# A minibinder against a phage integrase SAM-like domain

A valine near the target's C-terminus offers a binder both an oily side chain and a backbone open to hydrogen bonding. It belongs to a phage integrase SAM-like domain-containing protein from the Terrabacteria group, paired here with a 92-residue minibinder. All structures and binding outcomes are computational estimates, and none has been measured.

Target sequence: MARKKKSELLLVDYFEEWIETYKVGAIREITLSKYYVTLQRLIEIVPKLKLGDLDRRTYQKIINEYAKTHEKQTTQDFHHQVKGAILDAVDDGLLQMNPTRKVTIKGKEPREKKIKFLSVEELKRLVGTMECK

Starting binder: MSEEEEIDLIIEELRGKMEAMLREARKSKNVKRDVMYILAEYGQFFEKIFKEFPDDKLDEKISKMSIDALKKYGFDEYVPTMKKIIEEVLNQ

Backbone model:
């Protein structure tokens, strides 16, 4: 992939490159896979946002959009993953300030869940919910 | 129908969904991004199944199904990654 000029670098392209640079080979594969889910959500929310245009207000809007369809803990995990990449962008001189500071994490409260084994009928329904996008 | 037959039908439904996503990934402008997303979604889904419906034969059938689907659509290079995800999920 050809390197883009600093001023044209998209947040989503930076995040993907950051995963490849810092996470591939460094963490468990299931954990790495969750970064690719986070990348896909960023693409869905802000596919054209330039990294240099990311500020606290814009970051809060990203988090708010994500939180509409996710529980609070899941939103916190998403935030932590994106923040890690943004802190490295600051350290690398791609951003001057950390725009992820003091974010308000919204989201649905997690239901208290007990361990429950599924029946075959419940398994069938669970599989039926799987998306085919 | 027996429980085993019902489980096999469920696995076939899951396979059909995974294959549909892999077909679309083959056409994608960013194949790696799309395949890694598919592995991640299915890895998380398998984790839930393995924990909430513990059955060694089901685990084996789902694992084999996912590897076969990757090979069928020419994603052999991702097979080691999927195998490692499955191993990590099963060892939790």
């Amino acid at each position: 992939m050809a390197r883009k000029k600093k001023s044209e670098l998209l947040l989503v392209d930076y995040f993907e490159e950051w995963i490849e640079t810092y996470k591939v080979g460094a963490i468990r594969e299931i954990t790495l896979s969750k970064y690719y889910v986070t990348l896909q959500r960023l693409i869905e929310i802000v596919p054209k946002l330039k990294l240099g245009d990311l500020d606290r207000r814009t970051y809060q809007k990203i988090i708010n959009e994500y939180a509409k369809t996710h529980e609070k803990q899941t939103t916190q995990d998403f935030h932590h993953q994106v923040k890690g990449a943004i802190l490295d962008a600051v350290d690398d001189g791609l951003l001057q300030m950390n725009p992820t500071r003091k974010v308000t994490i919204k989201g649905k409260e997690p239901r208290e869940k007990k361990i429950k084994f599924l029946s075959v009928e419940e398994l069938k329904r669970l599989v039926g919910t799987m998306e085919c996008k | 129908m027996s429980e085993e037959e019902e489980i096999d039908l469920i696995i076939e439904e899951l396979r059909g969904k995974m294959e549909a996503m892999l077909r679309e990934a083959r056409k994608s402008k960013n194949v790696k991004r799309d395949v890694m997303y598919i592995l991640a979604e299915y890895g998380q889904f398998f984790e839930k199944i393995f924990k909430e419906f513990p059955d060694d034969k089901l685990d084996e059938k789902i694992s084999k199904m996912s590897i076969d689907a990757l090979k069928k659509y020419g994603f052999d290079e991702y097979v080691p990654t999927m195998k490692k995800i499955i191993e990590e999920v099963l060892n939790q």

Each candidate mutates the baseline, meaning the best binder so far, and is compared with it.

## The helix tip at target E29 and I30

The first candidate carries Y42H and E88R. Binder Y42 rests on target M130, while binder E88 hydrogen-bonds to target R28 and the backbone of E29 and I30. Where should it rank?

It is predicted to fall below the baseline, with no reliable bound structure. Glutamate suits the exposed amides at a helix's start and arginine probably does not, though Y42H may also contribute.

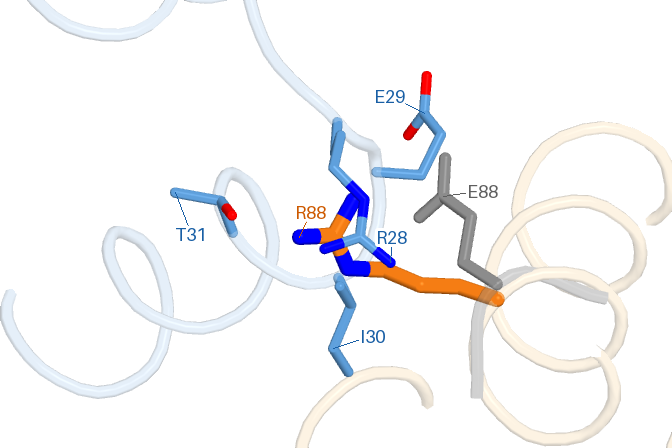
E88R laid onto the baseline pose near target R28, E29 and I30, with the old side chain gray, the new one orange and target residues blue. In every panel, a dashed line is a polar contact in that particular model; a bond that most other predictions lack is treated as absent in the text.

R33A removes a salt bridge to target E16 and packing against L39 and I43, while E88L replaces the helix-capping glutamate. Is affinity gained or lost?

Predicted affinity is lost, and the pose is uncertain. Neither new side chain can make polar bonds, so either could be responsible.

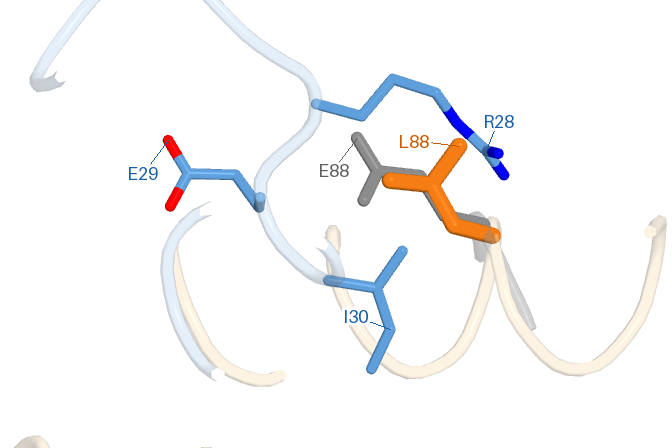
E88L laid onto the baseline pose beside target R28, E29 and I30.

## Around target V127, L118 and E16

E13K alters a residue lying against target V127, and N30K one that grazes target E16. What follows for binding?

Modelled binding is essentially unchanged. The new lysines only brush target G128, D13 and E16. Binder K17 loses its bonds to the backbone of target V127 and G128, which suggests these are dispensable here.

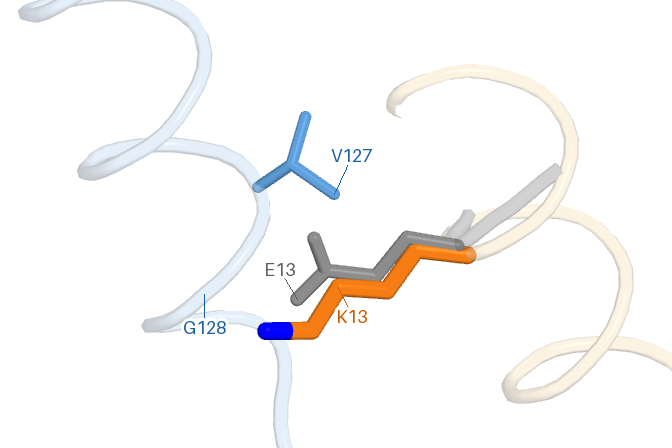
E13K beside target V127 and G128.

E52K changes a residue that touches target L118 and pairs with its backbone, while E88P replaces the helix cap. How does the bound state respond?

It is predicted to be destabilised, with no dependable pose. Proline cannot cap the target helix and may distort the binder's own, but its effect is not separated from the charge reversal at 52.

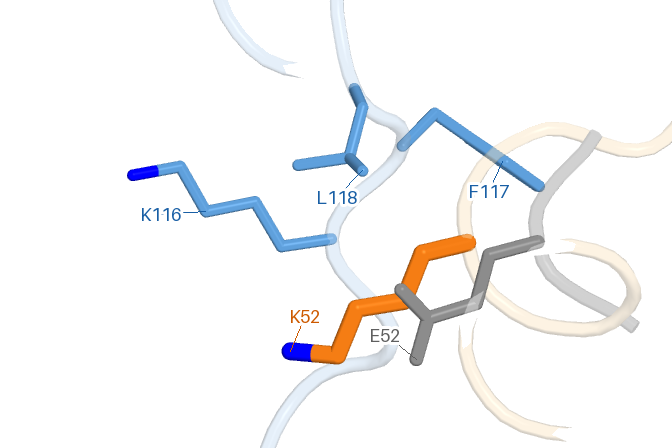
E52K near target K116, F117 and L118.

K17I, R33I and F45I come together. Binder K17 bonds to the backbone of target V127, G128 and M130, binder R33 pairs with target E16, and binder F45 covers target L126, V127 and M130. Where does this candidate rank?

Its computed rank is below the baseline, and its placement is unresolved. Isoleucine's inability to replace the polar links is a plausible cause.

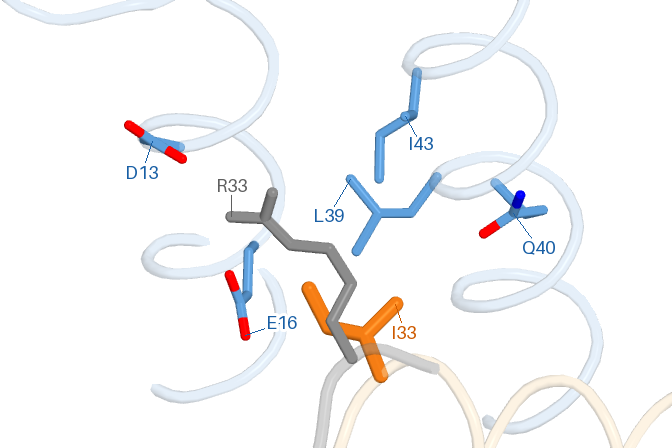
R33I among target E16, L39 and I43.

R33Y alone replaces the arginine that reaches target E16, L39 and I43. Does affinity rise or fall?

It is expected to fall. No trustworthy pose emerges, but the isolated mutation shows that position 33 matters, probably through its charge.

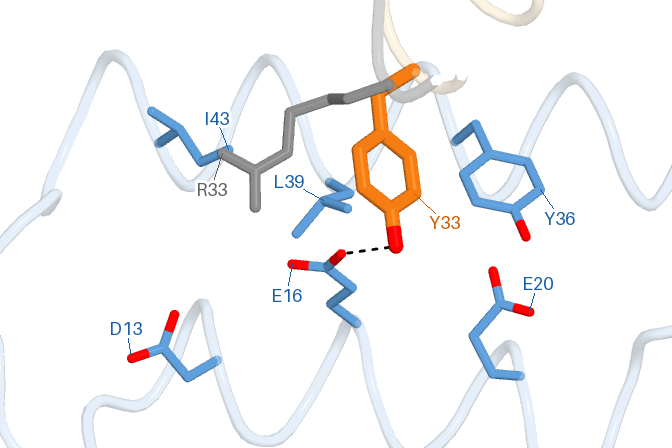
R33Y near target E16, Y36, L39 and I43.

E13D shortens a contact with target V127, F45A removes the ring from target L126, V127 and M130, and T81V changes a marginal neighbour of target E29. What happens to binding?

Predicted binding stays about the same. Binder D13 still meets target V127, and binder V81 remains marginal. Binder A45 keeps only target M130, which binder L14 now also reaches, perhaps compensating for the ring.

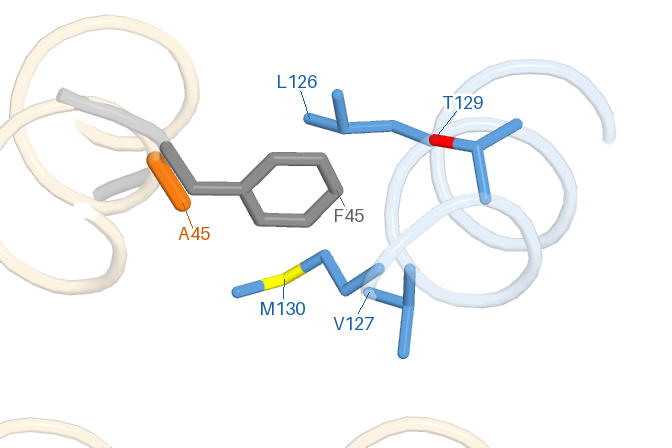
F45A facing target L126, V127 and M130.

## Target S33 to R41 and the patch around L118

G43N and Q44V alter residues skimming target I30 and, for the glutamine, K34. E52L changes the backbone partner of target L118. What is the impact on the complex?

The modelled complex is destabilised, with no clear pose. Crowding at 43 or valine's poor fit to helices could explain this, but neither is tested alone.

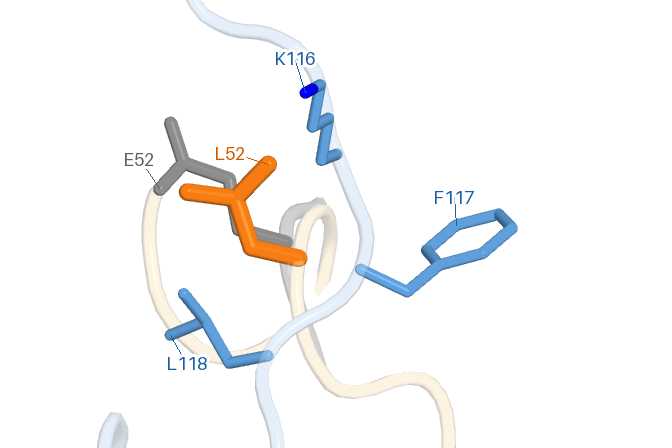
E52L beside target K116, F117 and L118.

Q44M replaces that same lightly engaged glutamine, and F53M a ring lying on target L118, S119, V120 and L123. How does the pair rank?

It is predicted to rank above the baseline, and both mutations carry forward. Binder M44 settles against target K34, binder M53 keeps the ring's partners except S119, and binder N30 gains a hydrogen bond to target E16. Flexible methionines may fit these surfaces better, though the credit cannot be divided.

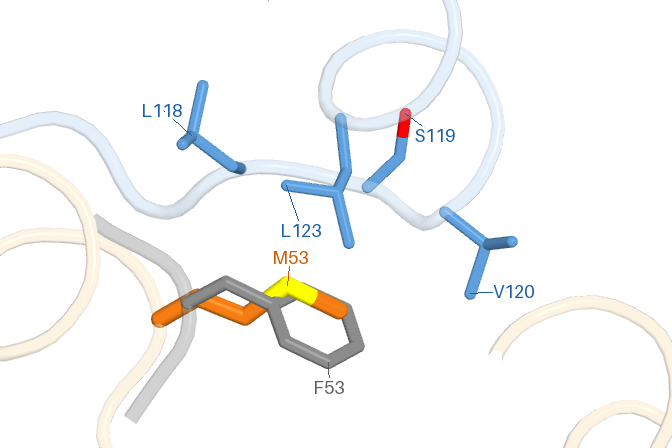
F53M against target L118, S119, V120 and L123.

Next come M21Q, A40G and E52G. Binder M21 hardly reaches target E131 to K133, binder A40 sits on target S33, and binder E52 holds target L118. Is affinity gained or lost?

The predicted gain is large, and this becomes the baseline. Binder Q21 stays peripheral, and G52 keeps the backbone bond, which needs no side chain. Binder G40 makes little contact, but M36 now reaches target L32, and binder E41 and M44 reach target V37. Losing a methyl at 40 may let the helices approach, although no mutation is isolated.

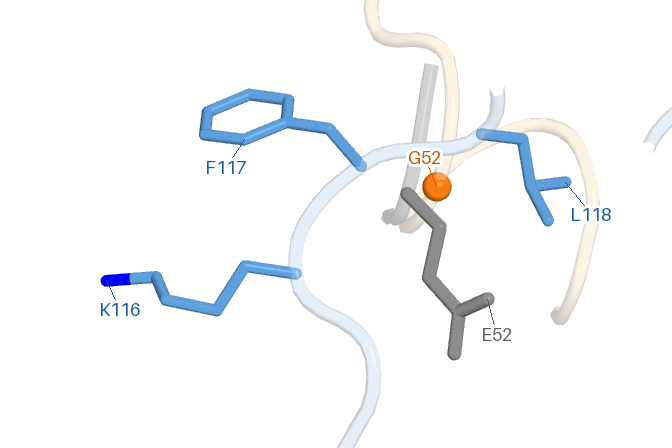
E52G alongside target K116, F117 and L118.

Y37E, E41V and M44Q all change residues touching target V37. The tyrosine also meets target Q40, the glutamate pairs with R41, and the methionine lies on K34. What is the consequence for binding?

Computed binding hardly changes, so the baseline stays. Binder V41 withdraws, Q44 retains target K34, and binder E37 takes over the salt bridge to target R41. That charge can apparently come from either helical turn.

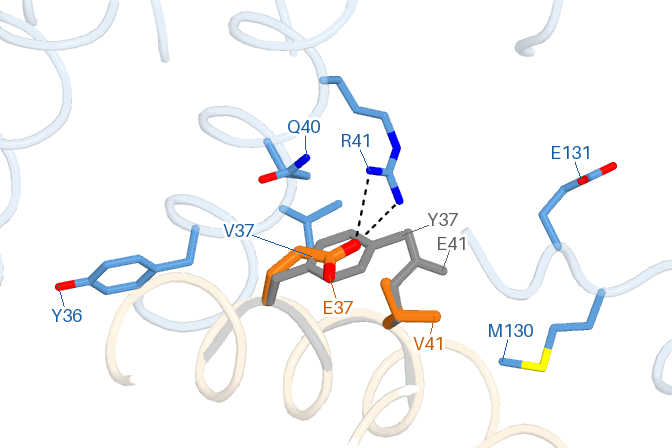
Y37E and E41V around target Y36, V37, Q40 and R41.

I49V trims a side chain resting on target L123. How is the bound state affected?

It is predicted to be stabilised, and V49 joins the baseline. The valine still touches target L123, binder K48 regains a contact with target L126, and binder E41 leaves target V37. Less bulk may let this end of the helix settle.

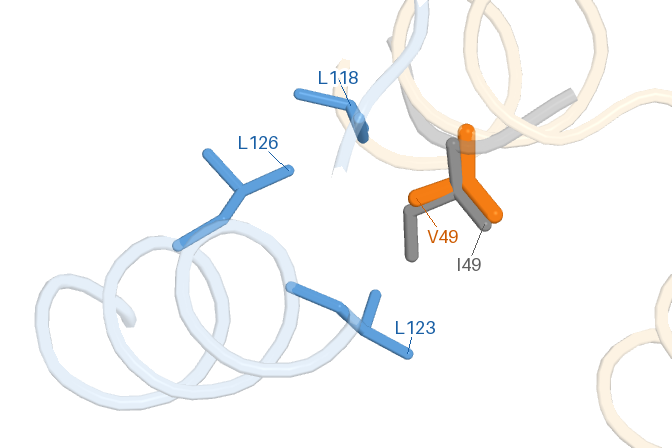
I49V among target L118, L123 and L126.

E6L replaces a contact with target V120, and E41L the salt bridge to target R41. Where does this candidate stand?

It is roughly level with the baseline in the predictions and is not kept. Binder L6 scarcely reaches the target, while L41 meets target V37 and binder Y37 leans on target R41. New packing may offset the lost ion pair.

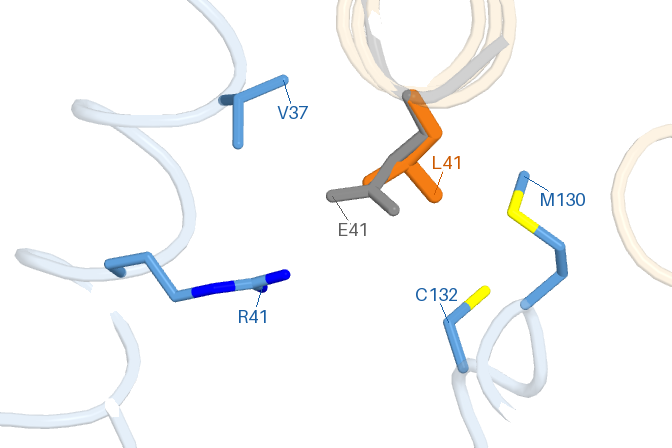
E41L near target V37, R41 and M130.

## Along the binder's first two helices

R33Y is applied to the current baseline, where the arginine still pairs with target E16 and touches L39 and I43. Does affinity rise or fall?

Predicted affinity falls. The tyrosine keeps both hydrophobic contacts and hydrogen-bonds to target Q40, which points to the missing salt bridge as the cost.

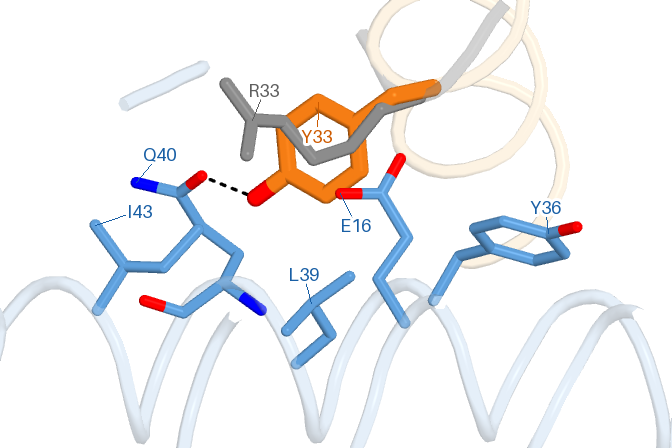
R33Y with target E16, L39, Q40 and I43.

E13I changes a contact with target V127, A20I a faint one with C132 and K133, and G43P a faint one with I30. What becomes of binding?

Modelled binding becomes far weaker, with no credible pose. Proline inside a helix is the likeliest cause, though the isoleucines may contribute.

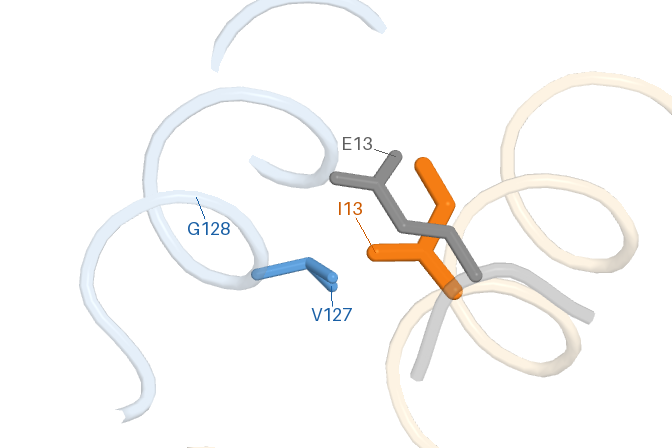
E13I laid onto the baseline pose by target V127 and G128.

L14F enlarges a residue against target V127, and G40E adds a side chain where glycine skims target S33 and V37. How does the complex fare?

It is predicted to be greatly destabilised, and its geometry is uncertain. Glutamate may crowd the meeting helices, or phenylalanine may overfill its site.

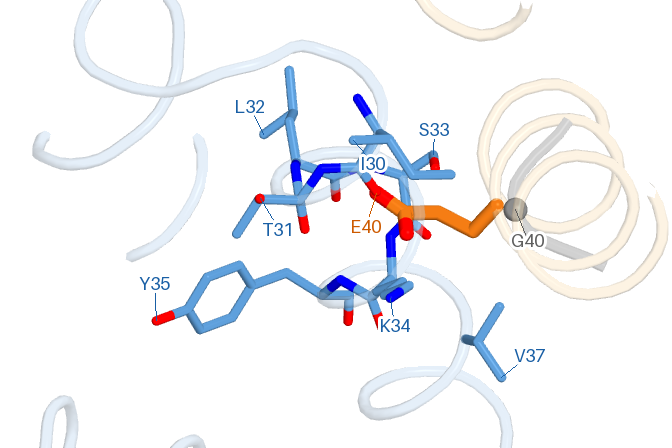
G40E laid onto the baseline pose near target S33, K34 and V37.

## The whole interface

The best design carries M21Q, A40G, Q44M, I49V, E52G and F53M, and is predicted to bind far better than the start.

Final binder: MSEEEEIDLIIEELRGKMEAQLREARKSKNVKRDVMYILGEYGMFFEKVFKGMPDDKLDEKISKMSIDALKKYGFDEYVPTMKKIIEEVLNQ

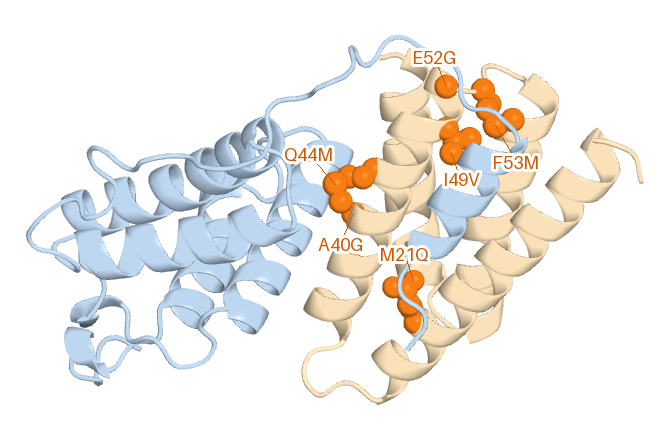
The final complex, with the target pale blue, the binder pale orange and side chains that differ from the start as orange spheres.

The predictions favor hydrophobic cover for target L118, V120, L123 and V127, supplied by binder I7, I10, L14, V49 and M53. Extra bulk is not always useful: valine beats isoleucine at 49, and one candidate tolerates losing the ring at 45. Methionine at 44 and glycines at 40 and 52 belong to favored combinations, with 52 bonding through its backbone.

Among polar contacts, they favor arginine at binder 33 for target E16, glutamate at binder 88 for the helix tip, and either an acid near target R41 or replacement packing. They disfavor tyrosine at 33 and, on evidence from combined mutations only, losing the cap at 88, enlarging 14 or 40, and replacing glycine at 43, especially with proline.